The starting design is a 119-residue nanobody modelled against the S-adenosylmethionine decarboxylase proenzyme of Herbidospora, where it lies across helices and neighbouring strands. All structures and effects described here are computed predictions, and none has been tested by experiment.

Target sequence: MTAQIGRFSGIHVIVEFEDADPALLDDESLLRTLLPRAMKEAGATVMEVVSHRFVPQGVTVLTLLAESHASLHTYPQHRAAFVDVFTCGDRADPRKAVSVLAAELTPGRVTTRIIGRGGQRVEATL

Starting nanobody: QLQLVESGGGLVQPGGSLRLSCEASGFAVGDSAMYWYRQAPGKQRELVAFITASGNTRYADSVKGRFTISRDNAKNTVYLQMNSLRPEDTAIYYCAKKELVDLILYEYWGKGTPVTVSS

Backbone model:
Amino acid sequence: MTAQIGRFSGIHVIVEFEDADPALLDDESLLRTLLPRAMKEAGATVMEVVSHRFVPQGVTVLTLLAESHASLHTYPQHRAAFVDVFTCGDRADPRKAVSVLAAELTPGRVTTRIIGRGGQRVEATL
Amino acid sequence: QLQLVESGGGLVQPGGSLRLSCEASGFAVGDSAMYWYRQAPGKQRELVAFITASGNTRYADSVKGRFTISRDNAKNTVYLQMNSLRPEDTAIYYCAKKELVDLILYEYWGKGTPVTVSS
């Protein structure tokens, strides 16, 4: 039996990528494929994917997961992106998801916060 | 133990070509982003090219169209093919790896291989 659905307990990983390549950050087709793949590799079940590329640049990708969500918001003009990965239960590994994203987006600097929610109140800034 | 060893540098005339190699040990080159940087005397180290884990490549504007980054996963080696070399390409060339482990970004660098472009 896999992780329980409906527990009021989760881990929220909040990440900033900086000094990343602007062409990768502005590539909606790449990013729309990358985020759900990172979530699947982390052990999450992806339900829906929505993306949008803004004028003049920048991409948002959202994934609805069976128990939570993940998001990516890019700012090519700042060579930066916001990432958040929220998982409930103990099945998915949000750290793995972020590492998959970093291997493809090539950030030069990464800032993270880890927030336990509900029954797992733990906060760390990395 | 993670190591990156560059080779293939040397003296070459303007317009010539060189192929640099970066042999990796302690990890698979196909699992991470791999980078070439260079540093000319008295200048800051600058990015030349990178290849992502999935094989996407990008280049600095100053080398685009002349340099090609590639890798051979079976030999665990990353290459930089440098064509139409110019005196301003003279530098020490460094191979680098960056990876995120437990949300901390780590950087690993080779010792470099010198390239001199002159008549």
């Amino acid at each position: 039996m896999t992780a329980q659905i409906g527990r009021f307990s989760g881990i929220h990983v909040i990440v900033e990528f900086e000094d990343a390549d602007p062409a990768l950050l502005d590539d909606e087709s790449l990013l729309r494929t990358l985020l759900p793949r990172a979530m699947k590799e982390a052990g999450a079940t992806v339900m829906e994917v929505v993306s949008h590329r803004f004028v003049p640049q920048g991409v948002t990708v959202l994934t609805l997961l069976a128990e939570s969500h993940a998001s990516l918001h890019t700012y090519p003009q700042h060579r930066a992106a916001f990432v958040d990965v929220f998982t409930c239960g103990d099945r998915a590994d949000p750290r793995k998801a972020v590492s998959v994203l970093a291997a493809e987006l090539t950030p030069g600097r990464v800032t993270t916060r880890i927030i336990g929610r509900g029954g797992q109140r733990v906060e760390a800034t990395l | 133990q993670l190591q990156l060893v560059e080779s293939g540098g040397g003296l070459v005339q303007p317009g010539g070509s060189l192929r640099l190699s970066c042999e990796a040990s302690g990890f698979a080159v196909g699992d991470s982003a791999m980078y070439w940087y260079r540093q000319a005397p008295g200048k800051q180290r600058e990015l030349v090219a990178f290849i992502t884990a999935s094989g996407n490549t990008r280049y600095a504007d100053s080398v685009k169209g002349r340099f090609t980054i590639s890798r051979d996963n079976a030999k665990n080696t990353v290459y930089l093919q440098m064509n139409s070399l110019r005196p301003e390409d003279t530098a020490i060339y460094y191979c680098a790896k960056k990876e995120l482990v437990d949300l901390i970004l780590y950087e690993y660098w080779g010792k470099g291989t010198p390239v001199t472009v002159s008549s």

Numbering is sequential along each chain. In the binder's CDR2, Phe50 rests on target Asp21, Leu24 and Thr106, Arg58 forms a salt bridge with target Asp21, and Thr52 and Ser54 hydrogen-bond to target Glu104. Ala53 makes a main-chain hydrogen bond with target Ala103. From CDR1, Tyr35 meets target Thr106, while CDR3 lays Leu100, Leu103 and Leu105 along a helix and the adjacent strands.

Grafting F50M, N56V and D102Y onto this first parent greatly loosens its predicted grip. The mutant cannot be placed reliably on the target. Of the replaced residues, only Phe50 is closely engaged, which makes its loss a plausible but unproven cause.

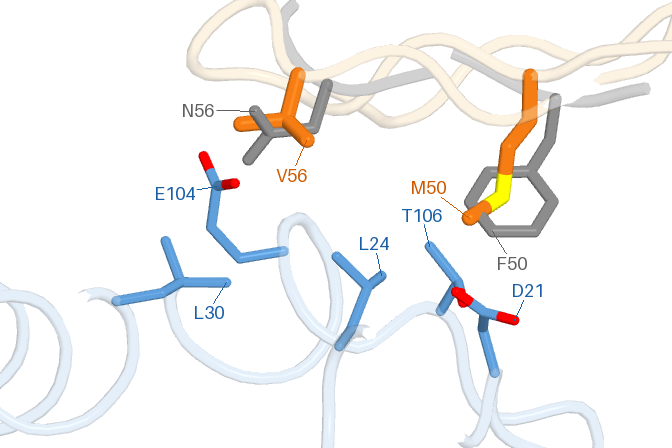
F50M and N56V are shown near target Asp21, Leu24 and Glu104, with old side chains gray, new ones orange and target residues blue. The close-ups each come from a single predicted structure, whose polar contacts are dashed; the text goes by what most predictions agree on, which may be fewer bonds.

With L100V, the binder is predicted to outperform the parent. Leucine touches target Val98, Ser99, Ala102 and Val110, whereas valine keeps the Ala102 contact and gains a backbone hydrogen bond to Ser99. The shorter side chain may let the loop settle against the helix. This mutant becomes the parent.

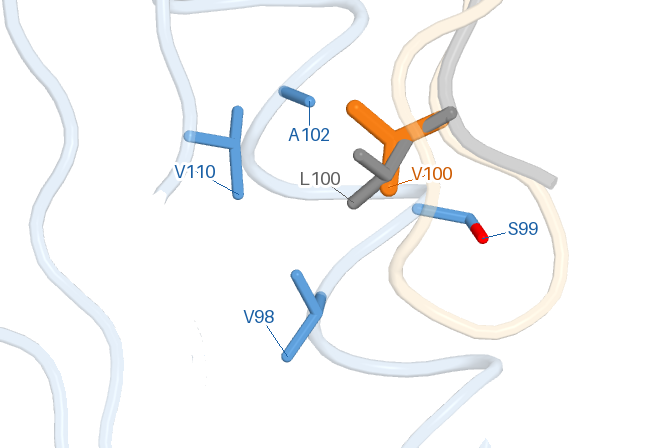
L100V is shown beside target Val98, Ser99, Ala102 and Val110.

Put simply, S54D, R58K and D102L make the modelled binder stick far less tightly. Asp54 gains a salt bridge to target Arg37 but brings its negative charge close to target Glu104. Lys58 loses the salt bridge to target Asp21, and Leu102 leans on target Arg95. The electrostatic costs probably outweigh the gain, though no single mutation can be blamed.

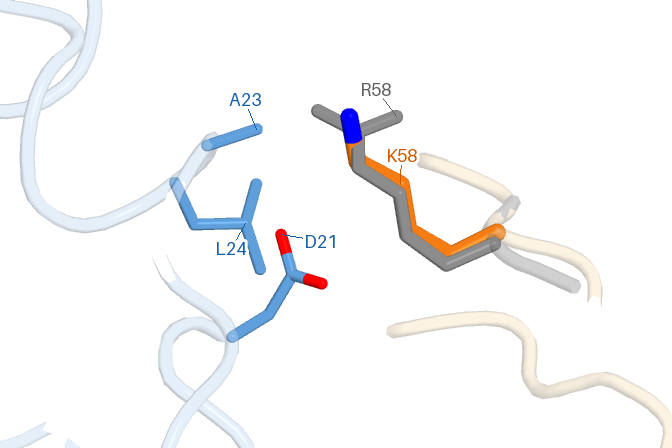
R58K is shown with target Asp21, Ala23 and Leu24.

T52Y is worth a look, because it severely impairs predicted binding. Threonine sits against target Glu104 and hydrogen-bonds to it, while the mutant has no dependable placement. Tyrosine also offers a hydroxyl, but on a ring that is probably too large for this site.

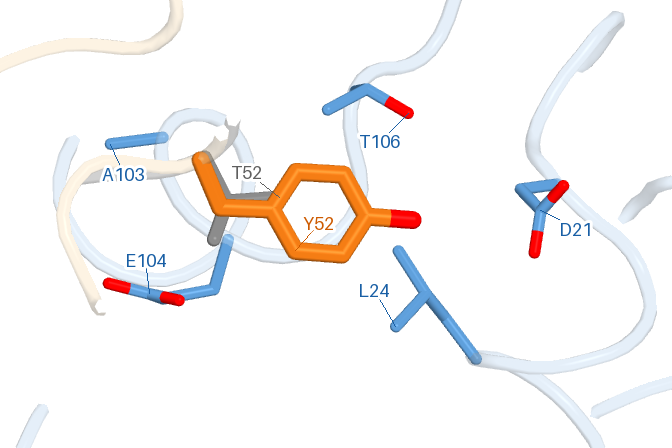
T52Y is laid onto the parent's pose near target Leu24, Glu104 and Thr106.

Introducing F50Q, T52H and L105N loosens the parent's computed grip. The nanobody sits differently: Gln50 only grazes target Asp19, and His52 leaves target Glu104 to touch Ala20 and Asp21 and hydrogen-bond to Arg79. Binder Asn105 bonds to the backbone of target Val110. These new polar contacts apparently cannot replace the original arrangement.

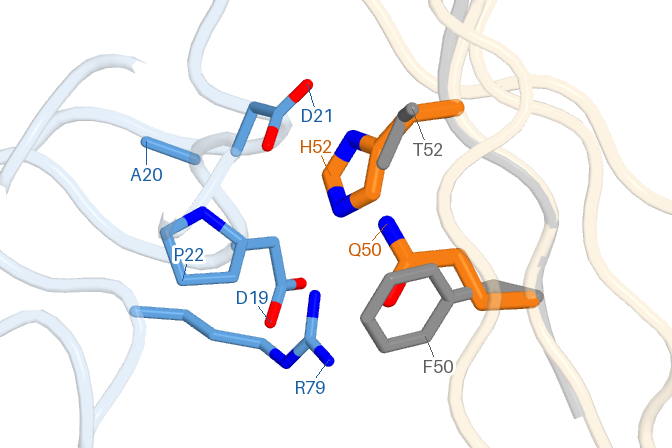
T52H and F50Q are shown near target Asp19, Asp21 and Arg79, with the parent laid onto the new pose.

Carrying A33G, F50M and D102N, the binder is predicted to fall far short of the parent. Met50 no longer reaches target Leu24, and the main-chain bond between binder Ala53 and target Ala103 disappears. Gly33 and Asn102 remain marginal contacts. Weaker seating of CDR2 is a reasonable inference.

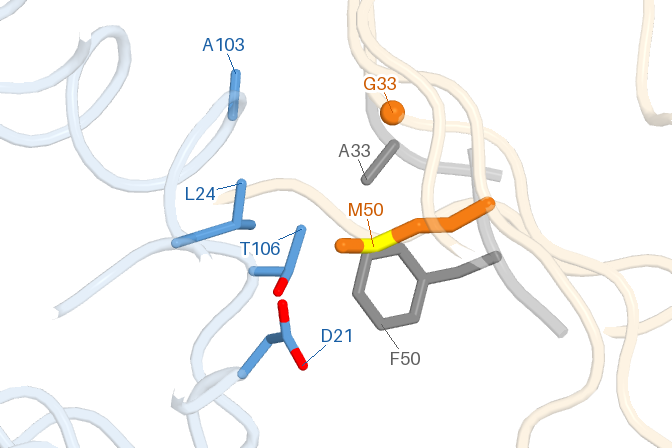
F50M and A33G are shown with target Asp21, Leu24, Ala103 and Thr106.

In short, S54L is expected to make the binder stick more tightly. Leucine gives up serine's side-chain hydrogen bond to target Glu104 but keeps the backbone one, and it lies against target Arg37 and Glu104. Binder Asn56 now bonds to that glutamate. Charged side chains have nonpolar stems, and covering these may explain the gain. S54L is carried forward.

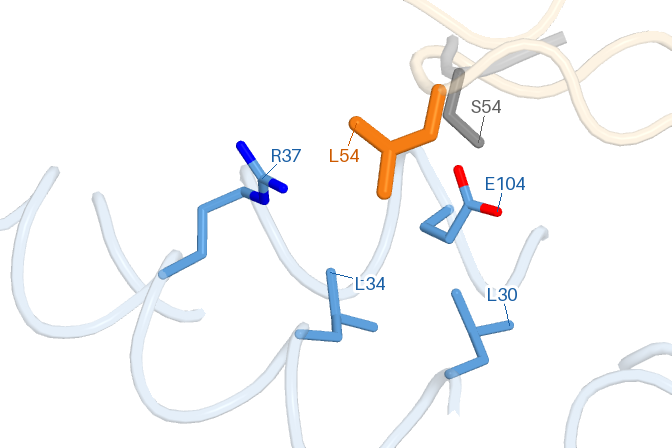
S54L is shown among target Leu30, Leu34, Arg37 and Glu104.

V100N deserves attention, because it sharply weakens predicted binding. The backbone bond to target Ser99 survives, but the contact with Ala102 is lost, and a new contact between binder Leu105 and target Val110 does not compensate. An amide probably suits this nonpolar patch poorly.

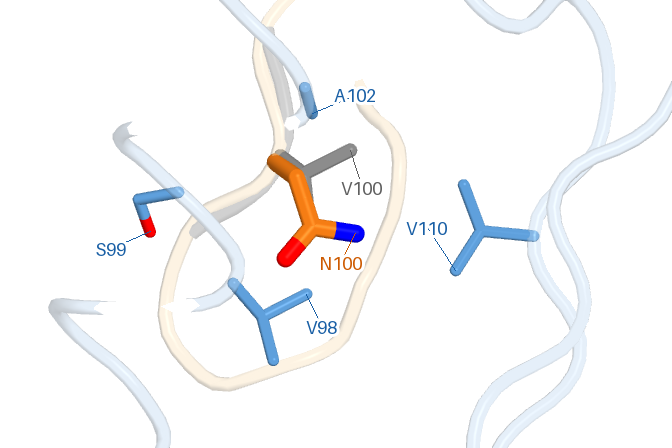
V100N is shown beside target Val98, Ser99, Ala102 and Val110.

Grafting F50H, D102Y and L105Y onto the parent loosens its modelled grip considerably. Tyr102 meets target Arg95, and Tyr105 hydrogen-bonds to the backbone of target Pro107 and Gly108. However, His50 retains only target Thr106, and both it and binder Asn56 lose target Leu24. Uncovering that leucine may contribute, as may removing the binder's aspartate.

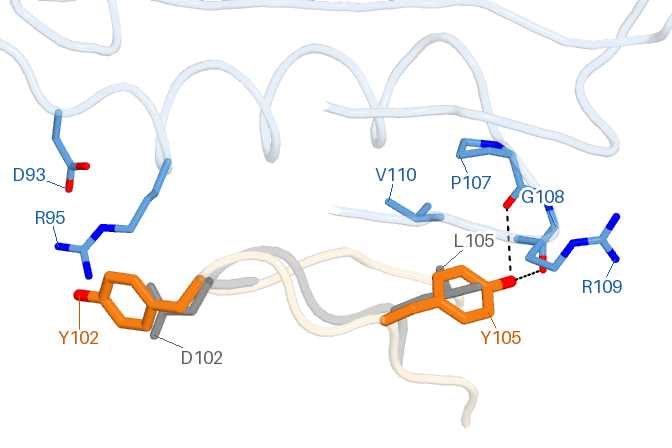
L105Y and D102Y are shown with target Arg95, Pro107 and Gly108.

With A33I, the binder is predicted to underperform the parent by a wide margin. Alanine only brushes target Ala103 and Thr106, yet isoleucine leaves the complex without a well-defined arrangement. Its branch next to the backbone may put bulk where there is little room.

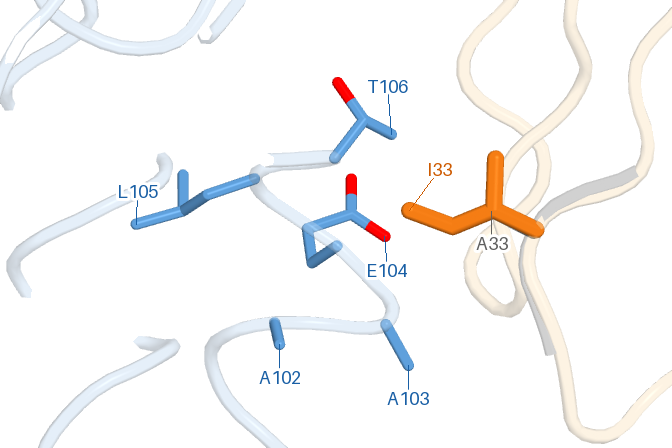
A33I is laid onto the parent's pose near target Ala103 and Thr106.

Put simply, V100A makes the modelled binder stick less tightly. Like asparagine, alanine keeps the bond to target Ser99 and loses Ala102, though the penalty is smaller. Elsewhere, binder Asp102 gains a salt bridge to target Arg95. Among the residues tried at position 100, valine seems to balance compactness and nonpolar contact best.

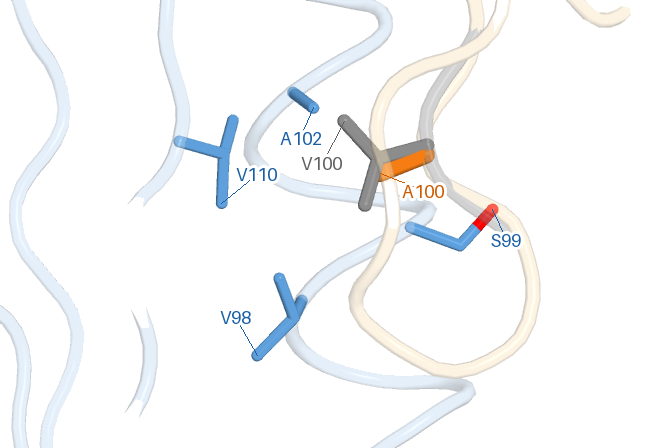
V100A is shown beside target Val98, Ser99, Ala102 and Val110.

The combination of Y35S, T52M and A53Y is worth a look, because it badly impairs computed binding. No reliable bound arrangement emerges. The mutations remove a ring that touches target Thr106 and a hydroxyl that bonds to target Glu104, while adding bulk beside target Ala103. Any of these could unseat the binder.

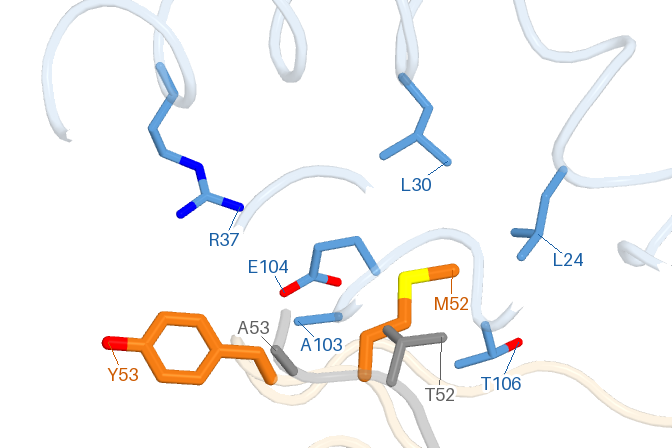
T52M and A53Y are shown near target Arg37, Ala103 and Glu104.

Placing N56F on the parent loosens its predicted grip. Asparagine touches target Leu24 and hydrogen-bonds to Glu104, whereas phenylalanine rests on Leu30 instead. Binder Ala53 gains a backbone bond to target Glu104 but loses its packing against Ala103. The new hydrophobic contact seems a poor trade.

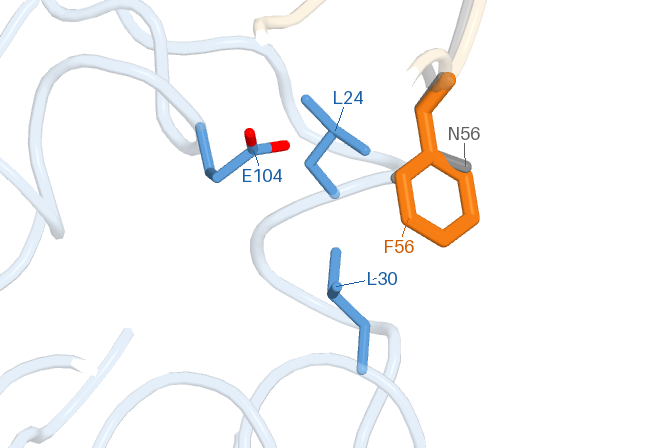
N56F is shown with target Leu24, Leu30 and Glu104.

Bearing D102I, the binder is expected to perform far below the parent. Both side chains merely skim target Arg95 and Ser99, so the contacts do not explain the drop. Losing a negative charge near the arginine is one possibility.

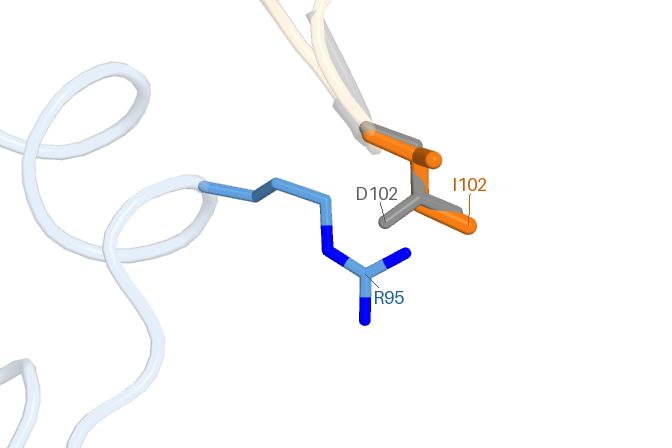
D102I is shown beside target Arg95.

In plain terms, D31T, A33L and L103F make the binder stick more tightly in the prediction. Phe103 keeps leucine's contacts with target Val13, Arg95, Val98, Thr112 and Ile114, and adds Pro94 and Leu126. Leu33 settles on target Ala103 and Thr106 as binder Tyr35 loses the latter, while Thr31 makes no lasting contact. Binder Asp102 gains a salt bridge to target Arg95. Fuller packing is a likely reason, although the credit cannot be divided. Leucine branches farther from the backbone than isoleucine, which may be why position 33 accepts it. All three mutations pass into the parent.

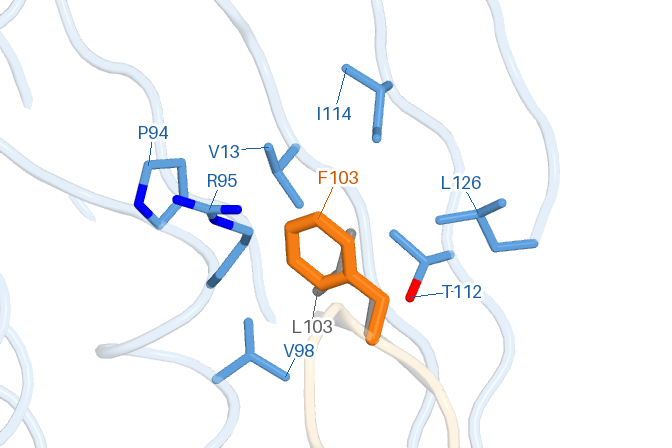
L103F is shown among target Val13, Pro94, Val98, Ile114 and Leu126.

The set G30S, N56R and V101R merits a look, because it hardly moves predicted binding. Arg56 trades target Leu24 and Glu104 for contact with Leu30 and a salt bridge to Asp27, perhaps an even exchange. Binder positions 30 and 101 have no persistent contact before or after. The parent is retained.

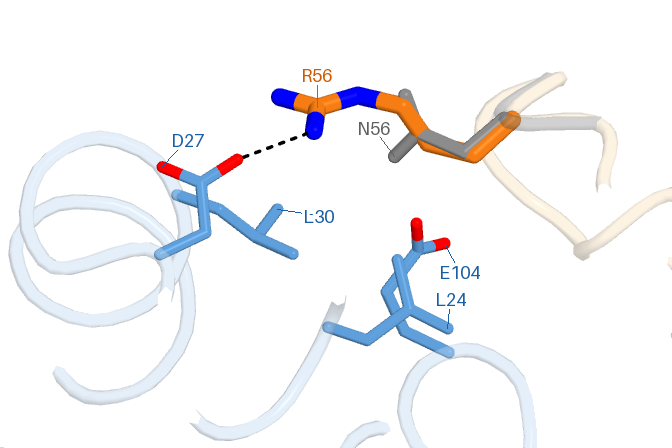
N56R is shown with target Leu24, Asp27, Leu30 and Glu104.

Grafting T52R onto the parent greatly loosens its computed grip. Arginine forms a salt bridge with target Glu104 and bonds to its backbone, but binder Phe50 loses target Asp21 and Leu24, and binder Ala53 loses its main-chain bond to target Ala103. The long side chain seems to win its own contacts by displacing its neighbours.

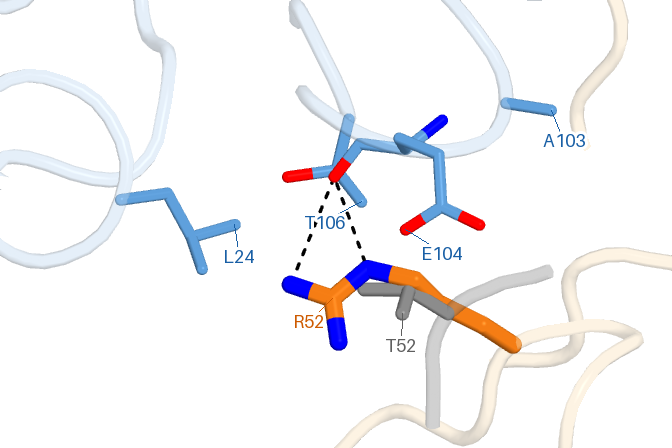
T52R is shown near target Leu24, Ala103, Glu104 and Thr106.

With T52N, F103V and I104L, the binder is predicted to trail far behind the parent. Its position on the target becomes uncertain. Ile104 only grazes target Leu126, so the likelier causes are shrinking the well-packed Phe103 and altering the partner of target Glu104 at position 52.

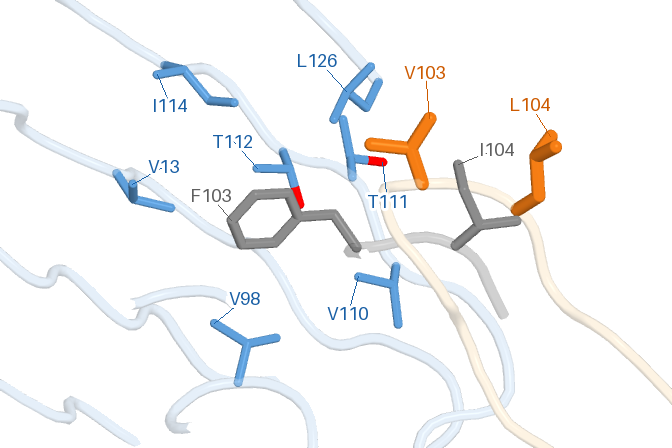
F103V and I104L are laid onto the parent's pose near target Val13, Val98, Ile114 and Leu126.

The best design overall carries D31T, A33L, S54L, L100V and L103F. It is predicted to bind far better than the start, and its interface is modelled with confidence.

Final nanobody: QLQLVESGGGLVQPGGSLRLSCEASGFAVGTSLMYWYRQAPGKQRELVAFITALGNTRYADSVKGRFTISRDNAKNTVYLQMNSLRPEDTAIYYCAKKEVVDFILYEYWGKGTPVTVSS

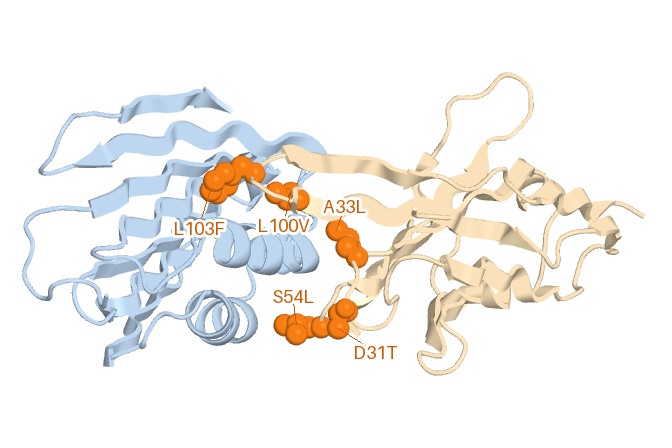
The final complex shows the target in pale blue and the binder in pale orange, with side chains that differ from the start as orange spheres.

For this target, the predictions favor a binder anchored by both CDR2 and CDR3. CDR2 does best with an aromatic Phe50 over target Leu24, a small hydroxyl-bearing Thr52 at target Glu104, and Ala53 bonded through its main chain to target Ala103. Around these sit a nonpolar Leu54 against target Arg37, a polar residue at position 56, and Arg58 paired with target Asp21. In CDR3, the predictions favor a compact Val100 on target Ala102, an acidic Asp102 near target Arg95, and a large hydrophobic residue at 103 between helix and strands. Phenylalanine there is supported only as part of a set that includes Leu33 in CDR1.

The changes to avoid in the binder are bulk at 52, isoleucine at 33, a polar or very small residue at 100, and probably any loss of Phe50 or Asp102 or a negative charge at 54. A new salt bridge or hydrogen bond is not expected to help if it costs the surrounding fit.